User: What is the target, and how does the starting design sit on it?

Model: The target is a STAS/SEC14 domain-containing protein from Alphaproteobacteria, possibly just one domain of it. All structures and binding outcomes here come from computation, not measurement.

Target sequence: MIKLEVISPGVLKIIAPVKLSADDFAHLAQKLDSILKHEGKVRVLIDATQLDGWDSTAALEQHAAFVKTHQKRVERIAVIAQHDWQHWLVGAVKVFLHPQIRVFDKSAADQALQWITDRSPKAAETWNTSTV

Starting binder sequence: NELIEAVKEIFEKLVEEVPEDKEEEAEKYIEAAIFIALVMLAMVEEEAEEEYEDYDEDEDSKLKKIKKALKDIINRLKNILAALKKKQ

Backbone model:
Amino acid sequence: MIKLEVISPGVLKIIAPVKLSADDFAHLAQKLDSILKHEGKVRVLIDATQLDGWDSTAALEQHAAFVKTHQKRVERIAVIAQHDWQHWLVGAVKVFLHPQIRVFDKSAADQALQWITDRSPKAAETWNTSTV
Amino acid sequence: NELIEAVKEIFEKLVEEVPEDKEEEAEKYIEAAIFIALVMLAMVEEEAEEEYEDYDEDEDSKLKKIKKALKDIINRLKNILAALKKKQ
């Protein structure tokens, strides 16, 4: 079952199960909508290290619908990934989505947490920088 | 154009993936490809709604072709996925 935790105001942690279900996204949407009533935008840390797929095509469809509905309300997404197919998936979808998305290997989980919680101008520089 | 290139990337990745001895990894890439295509379809549908006031018949035709291509890819991937699971 997918789990959602509040790390700090406006910063959420999502823990993905071994297999995602359509019900997971219904529950996640309900919880996220409640939080978004009080937070304009959120940042999300996704622990995908246990994730090994979806349990049905319905789960795939509900996942995409969840993304469509919520992606503009998310400022940053840090994905902690274990497998190459997860890196490939994130790399492909981030091109089409509003949030700033970074994928971190399991060994870099502390760096993912630091990046998603960092509110300094240095962490925000990527929005405005033409890096040399 | 970005959506057409993303569709090509999905296809190229599926072709590059060689599931000769790792049927389970092939299944995950197929599931991921379905998810990617579904997200693209959702974004194309949202973009069509936003651009209605600046309607261009050539642009509308391109969007319809992209949507059809994405739906076809999704259906093909679903069939492949079902066939892989049936062999279990």

The binder is an 88-residue helical miniprotein. Its second helix lies along a mostly hydrophobic target surface that includes Trp54, Leu60, Ala64, Trp88, Leu89 and Phe96, with charged residues at either end. The first helix reaches target Trp88 and Phe96, while the third offers Lys78 to target Glu61.

User: What does Ile10Thr/Glu31Gln/Ala33Gly do?

Model: Predicted affinity stays about level. In the second helix, Gln31 keeps glutamate's hydrogen bond to the target's Trp54 backbone, so the charge seems unnecessary. Gly33 and first-helix Thr10, like their predecessors, only graze the target.

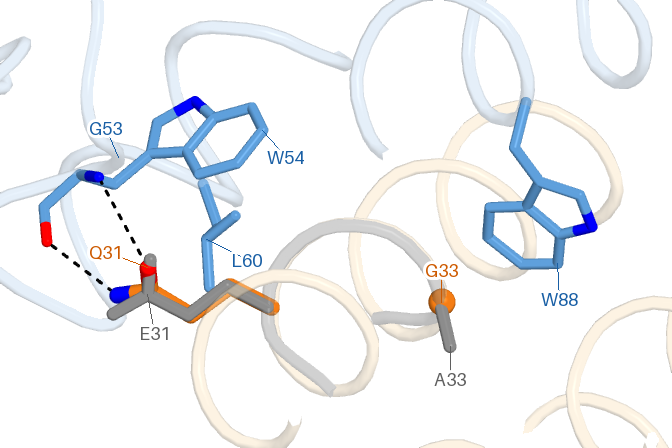
Glu31Gln and Ala33Gly near target Trp54 and Trp88, with old side chains gray, new ones orange and target residues blue. In every panel, a dashed line is a polar contact in that particular model; the description keeps to bonds found in a majority of the models.

User: And Leu3Lys/Ile36Val?

Model: There is no real change in predicted affinity, so the start remains the best design so far. Lys3 gives up leucine's contact with target Phe96. Mid-interface, the smaller Val36 still meets target Trp88 and Ala92, trading Val93 for Leu89.

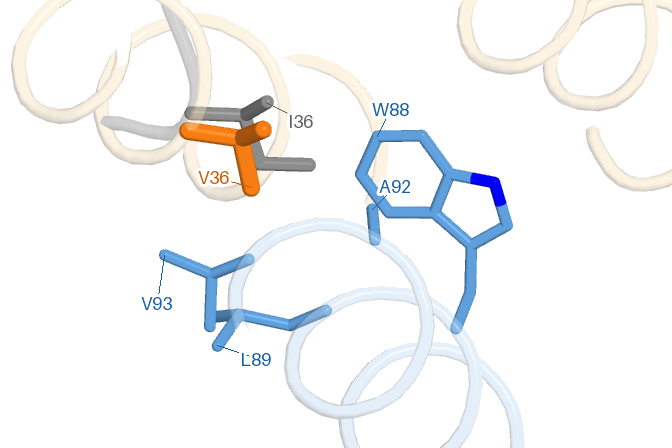
Ile36Val with target Trp88, Leu89, Ala92 and Val93.

User: What about Val39Glu/Ala42Ile/Glu46Thr?

Model: Predicted affinity falls, and the variant is dropped. Val39 rested on target Ala64; glutamate there also lies against Val67 and Phe96, where shielding a charge from water is probably costly. Further along the second helix, Ile42 adds contact with target Ala64 and Thr46 loses the salt bridge to Lys72, so the cause isn't isolated.

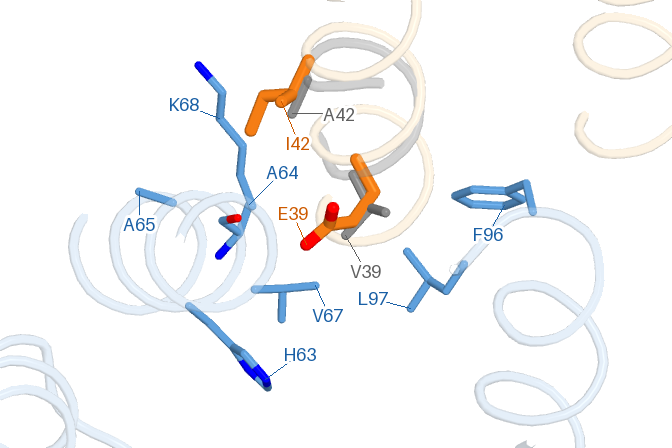
Val39Glu and Ala42Ile with target Ala64, Val67, Lys68 and Phe96.

User: How does Ile10Lys/Glu46Asp fare?

Model: It leaves predicted affinity much as it was. Lys10 loses a faint touch on target Trp88. The shorter Asp46 sits against target Lys68 instead of pairing with Lys72, suggesting that salt bridge contributes little.

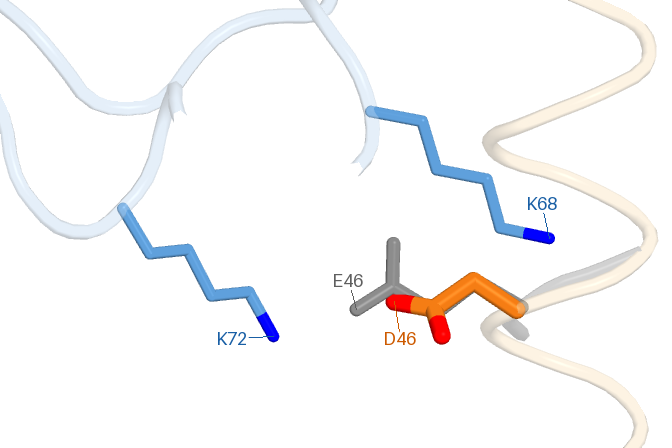
Glu46Asp with target Lys68 and Lys72.

User: What happens with Leu3Phe/Ala6Lys/Ala42Tyr?

Model: Predicted affinity holds steady. Alanine at 42 met only target Lys68, whereas the tyrosine ring also covers Ala64 and Ala65. In the first helix, however, Phe3 and Lys6 both lose target Phe96. Gains and losses may cancel.

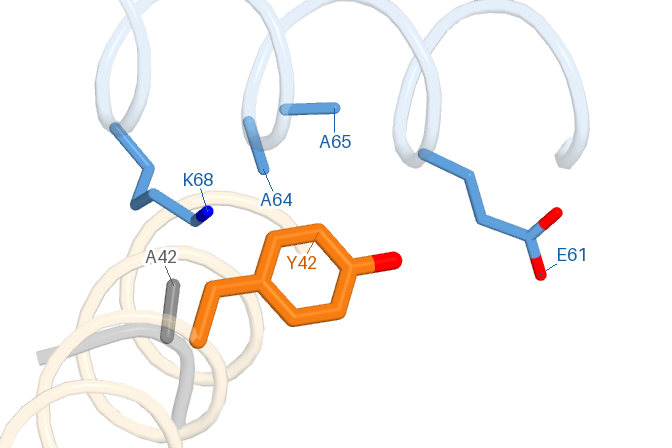
Ala42Tyr with target Ala64, Ala65 and Lys68.

User: And Ala42Arg/Met43Leu/Glu50Asp?

Model: This variant is level in predicted affinity. Arg42 covers target Ala64, Ala65 and Lys68 and forms a salt bridge with Glu61. Leu43 shifts from target Lys68 to Phe96, and Asp50 loses its pairing with Lys72. Exposed salt bridges compete with water, which may explain why exchanging them achieves little.

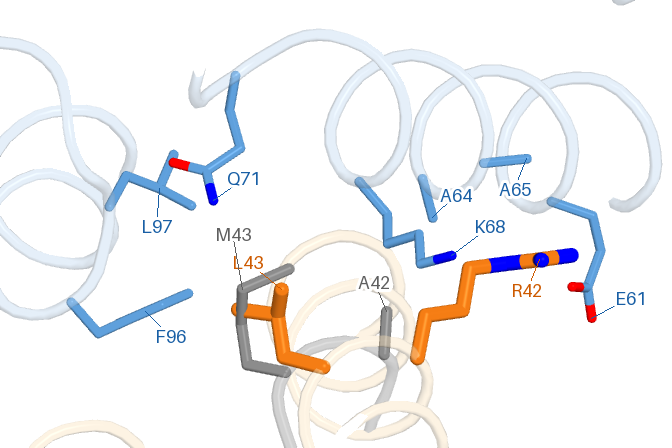
Met43Leu and Ala42Arg with target Glu61, Lys68 and Phe96.

User: What does Lys28Gly/Glu31Gln/Phe35Leu do?

Model: Predicted affinity hardly moves. Gly28, early in the second helix, removes a salt bridge to target Asp52, but also a likely repulsion from Lys19. Gln31 again keeps the backbone hydrogen bond. Leu35 loses target Val67 and Val93 yet retains Trp54, His63, Ala64 and Leu89, apparently enough of the pocket.

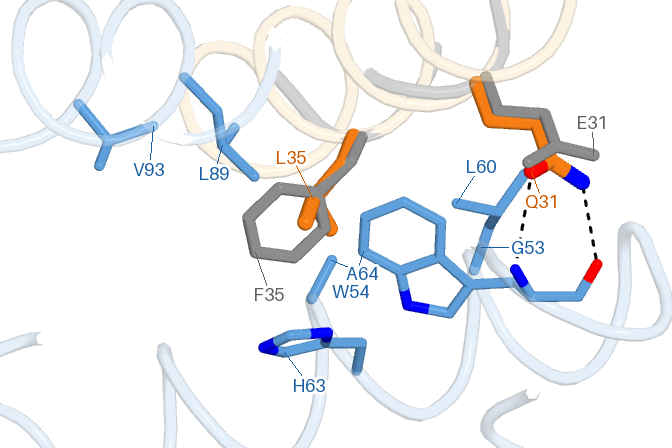
Phe35Leu and Glu31Gln with target Trp54, Leu60, His63 and Leu89.

User: How about Ala6Val/Tyr29Phe/Phe35Met?

Model: No clear shift appears in predicted affinity. Val6 keeps alanine's contact with target Phe96, and Phe29 stays against Trp85 and Trp88 without the hydroxyl. Flexible Met35 occupies much the same hydrophobic pocket as phenylalanine, so an aromatic ring seems optional there.

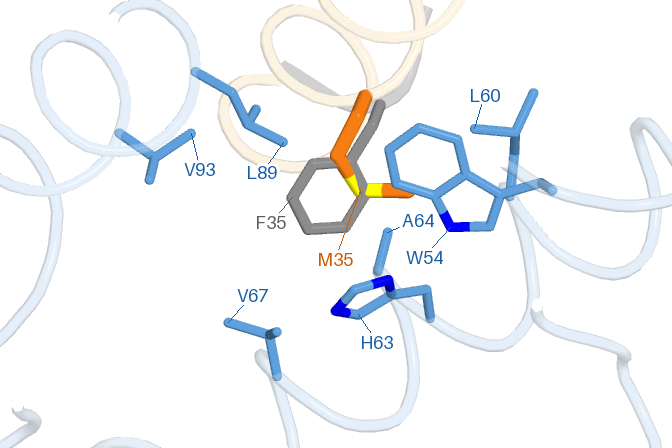
Phe35Met with target Trp54, Leu60, His63 and Leu89.

User: What about Ala6Gln/Ile34Asp/Glu45Gln?

Model: Predicted affinity falls sharply, so these mutations are discarded. Ile34 lay against target Leu60, which aspartate scarcely reaches, and binder Glu31 loses its hydrogen bond to target Trp54. Gln6 leaves target Phe96, and Gln45 loses a marginal touch on Lys68. Asp34 is the likeliest culprit, being charged beside a hydrophobic surface and poor at forming helices, though it isn't tested alone.

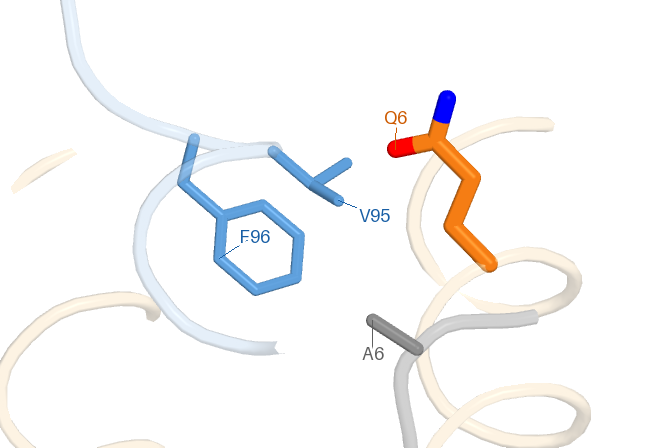
Ala6Gln with target Val95 and Phe96.

User: And Ala6Asn/Lys28Gly/Glu50Ile?

Model: Predicted affinity is essentially unchanged from the start, still the best design so far. Asn6 leaves target Phe96, Gly28 gives up Asp52, and Ile50 cannot pair with Lys72. These peripheral contacts look dispensable, which also makes position 6 a less likely cause of the preceding drop.

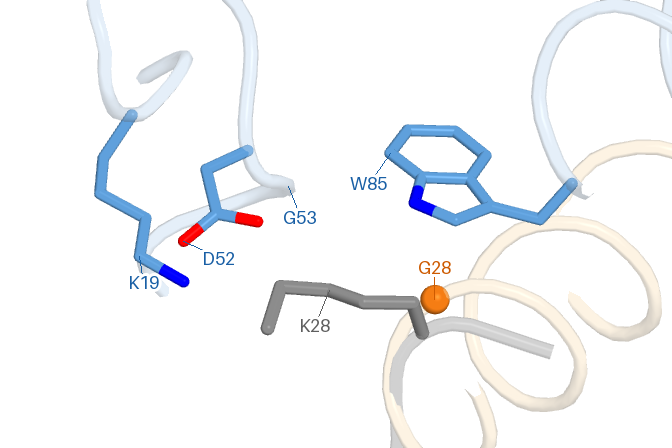
Lys28Gly with target Lys19, Asp52, Gly53 and Trp85.

User: What comes of Glu24Lys/Glu45Arg?

Model: The charge reversals make little difference to predicted affinity. Lys24 removes a like-charge approach to target Asp52 but finds no stable partner, and Arg45 no longer brushes Lys68. Both second-helix positions probably face mostly water.

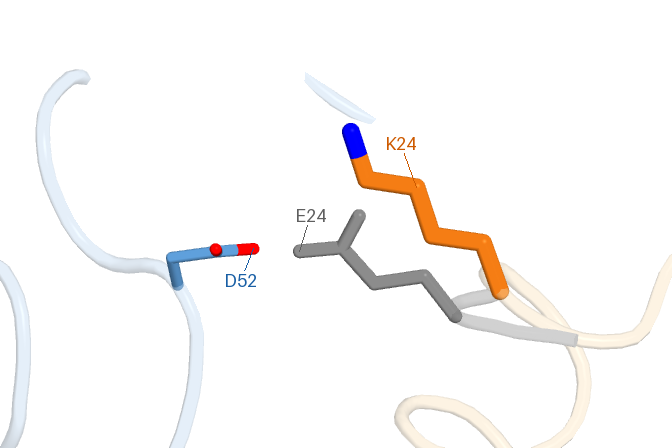
Glu24Lys with target Asp52.

User: How does Glu31Arg/Ala32Lys fare?

Model: Predicted affinity falls steeply, and neither mutation is kept. Arg31 loses the hydrogen bond to the target's Trp54 backbone and rests on Leu60 instead. Ala32 fitted against target Trp88 and Leu89, whereas lysine lies by Trp54 and Trp85. A long, charged side chain probably suits that snug site poorly, but either mutation could be responsible.

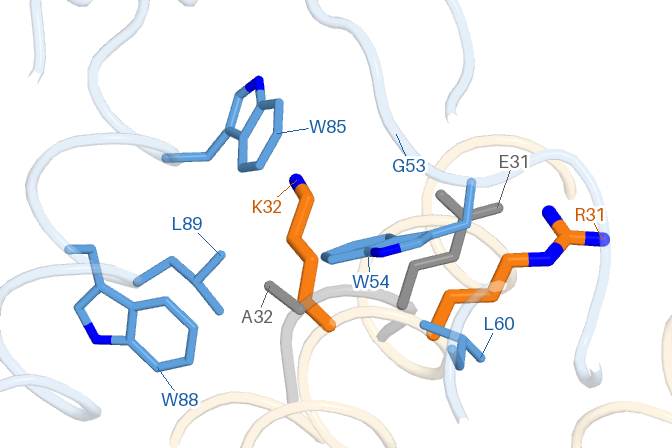
Ala32Lys and Glu31Arg with target Trp54, Leu60, Trp85 and Trp88.

User: What about Glu2Tyr/Ile10Leu?

Model: Predicted affinity remains about the same. Position 2 makes no lasting contact with either side chain. Leu10 settles more firmly against target Trp88 than isoleucine does, while binder Leu3 loses Phe96, perhaps an even trade for the first helix.

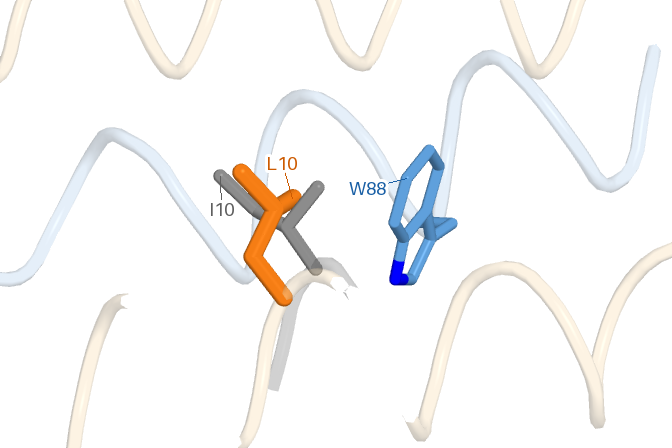
Ile10Leu with target Trp88.

User: And Leu3Ile/Ala32Pro/Ile36Met?

Model: The variant matches the best design so far in predicted affinity. Ile3 loses target Phe96, while Met36 preserves isoleucine's contacts. Pro32 keeps target Trp88 and Leu89 and adds Trp54 and Trp85. Proline usually strains a helix, but being compact and nonpolar may suit this site.

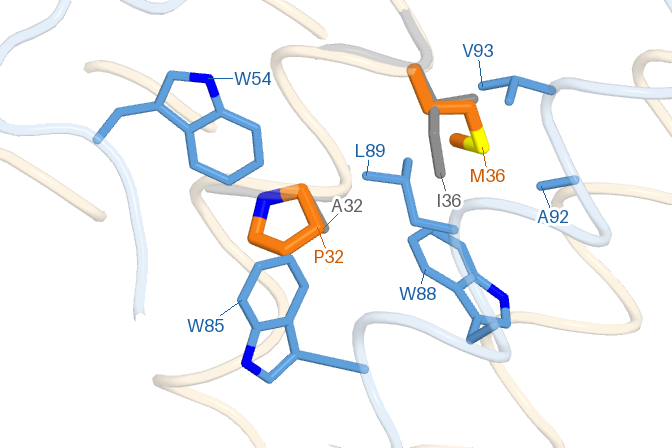
Ile36Met and Ala32Pro with target Trp54, Trp85, Trp88 and Leu89.

User: What does Tyr29Ser/Ile36Leu do?

Model: Predicted affinity neither rises nor falls appreciably. Ser29 only skims target Trp85 and Trp88, where tyrosine lay against both. Leu36 keeps isoleucine's partners and adds target Phe96. That may compensate, or the ring at 29 may simply matter little.

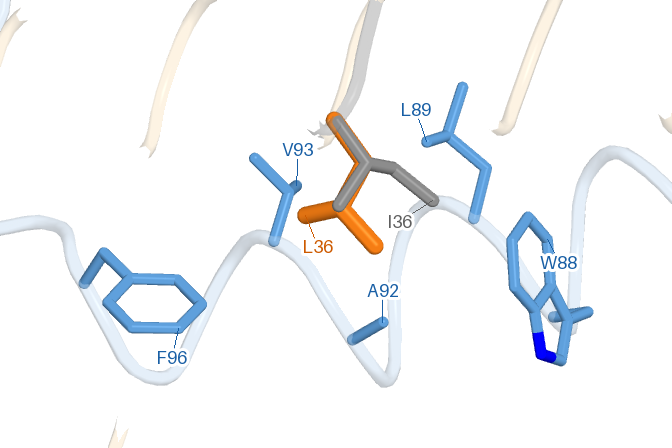
Ile36Leu with target Trp88, Ala92, Val93 and Phe96.

User: How about Lys28Asn/Phe35Leu/Glu50Ile?

Model: Predicted affinity is steady. Asn28 replaces the salt bridge to target Asp52 with a hydrogen bond to its backbone, Leu35 holds most of the pocket, and Ile50 loses target Lys72. Binder Glu31's hydrogen bond also disappears, so losing it probably cannot alone explain the earlier large drops.

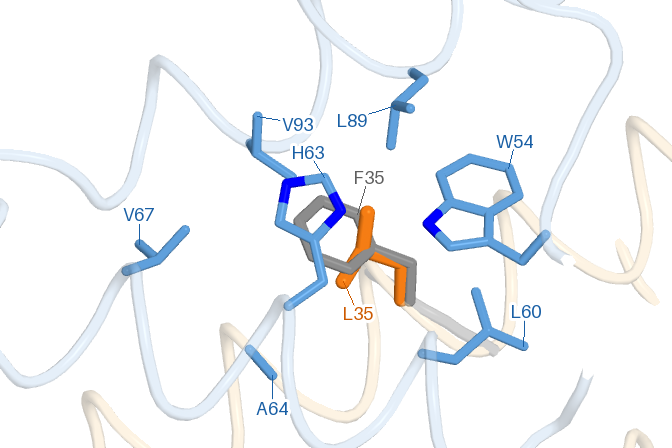
Phe35Leu with target Trp54, His63, Ala64 and Leu89.

User: And Phe35Leu/Val39Ala?

Model: Shrinking both leaves predicted affinity about even. Leu35 again loses target Val67 and Val93, and Ala39 moves from Ala64 to Phe96, which binder Ile36 and Met43 now also reach. The hydrophobic face seems able to resettle around smaller nonpolar residues.

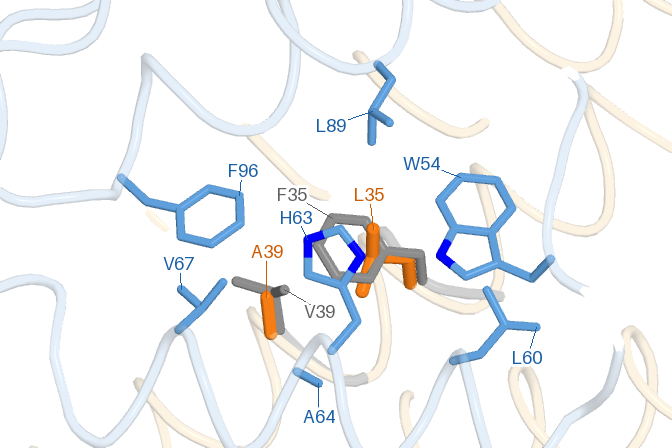
Phe35Leu and Val39Ala with target Trp54, Ala64, Leu89 and Phe96.

User: What happens with Lys13Asp/Glu17Lys/Ala42Tyr?

Model: Predicted affinity rises, making this the best design so far, and all three mutations carry forward. In the first helix, Lys13 leaned on target Trp88; Asp13 hydrogen-bonds to it, plausibly at the indole NH. Lys17 lies against the same tryptophan, which glutamate did not steadily contact. Tyr42 again extends from target Lys68 over Ala64 and Ala65. It brought no net gain alongside other mutations earlier, so the new arrangement around Trp88 may matter, but the credit can't be divided.

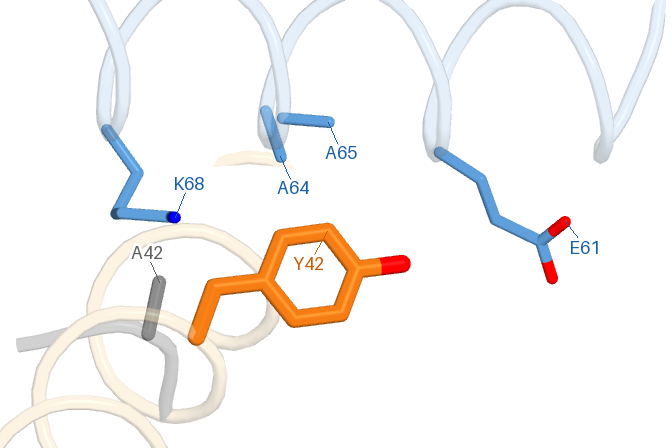
Ala42Tyr with target Glu61, Ala64, Ala65 and Lys68.

User: What does Ala6Ile/Lys67Gln do on that background?

Model: Predicted affinity rises over the best design so far, and both mutations stay. Ala6 has no stable target contact in that design, whereas the larger isoleucine reaches target Val95 and Phe96. Binder position 67, in the third helix, stays clear of the target before and after. The added hydrophobic contact is the likelier explanation, though it isn't isolated, and valine at 6 gave no gain in an earlier combination.

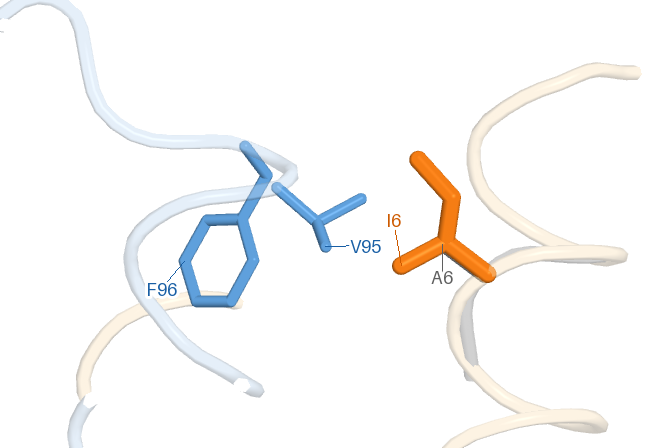
Ala6Ile with target Val95 and Phe96.

User: Which design is best overall?

Model: The one carrying Ala6Ile/Lys13Asp/Glu17Lys/Ala42Tyr/Lys67Gln. Its predicted affinity is far above the start's, and its interface is modelled with confidence.

Final binder sequence: NELIEIVKEIFEDLVEKVPEDKEEEAEKYIEAAIFIALVMLYMVEEEAEEEYEDYDEDEDSKLKKIQKALKDIINRLKNILAALKKKQ

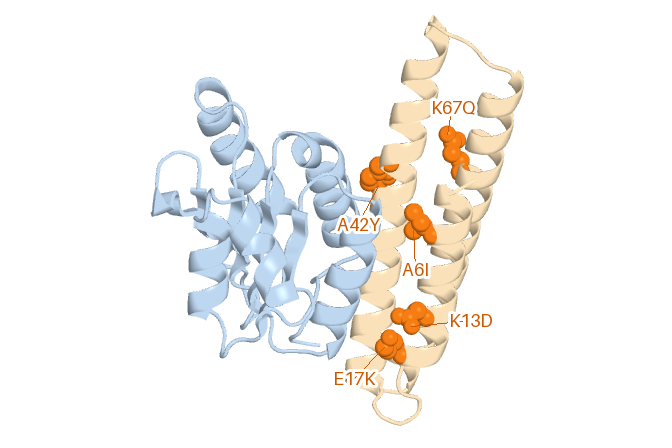
The whole final complex, with the target pale blue, the binder pale orange and side chains that differ from the start as orange spheres.

User: So what does this target want from a binder?

Model: The predictions favor a nonpolar face on the binder's second helix: a compact residue at 32 against target Trp88 and Leu89, isoleucine at 34 against Leu60, and hydrophobic residues at 35, 36 and 39, where size is fairly flexible. Glutamate or glutamine at 31 suits the target's Trp54 backbone.

Around that core, they favor the combination of Tyr42 over target Ala64, Ala65 and Lys68, Asp13 and Lys17 at Trp88, and Ile6 against Val95 and Phe96. Outlying salt bridges to target Asp52 and Lys72 appear to add little.

The main thing to avoid is new charge within the hydrophobic face. Every variant with lower predicted affinity puts one at binder position 32, 34 or 39, although always alongside other mutations.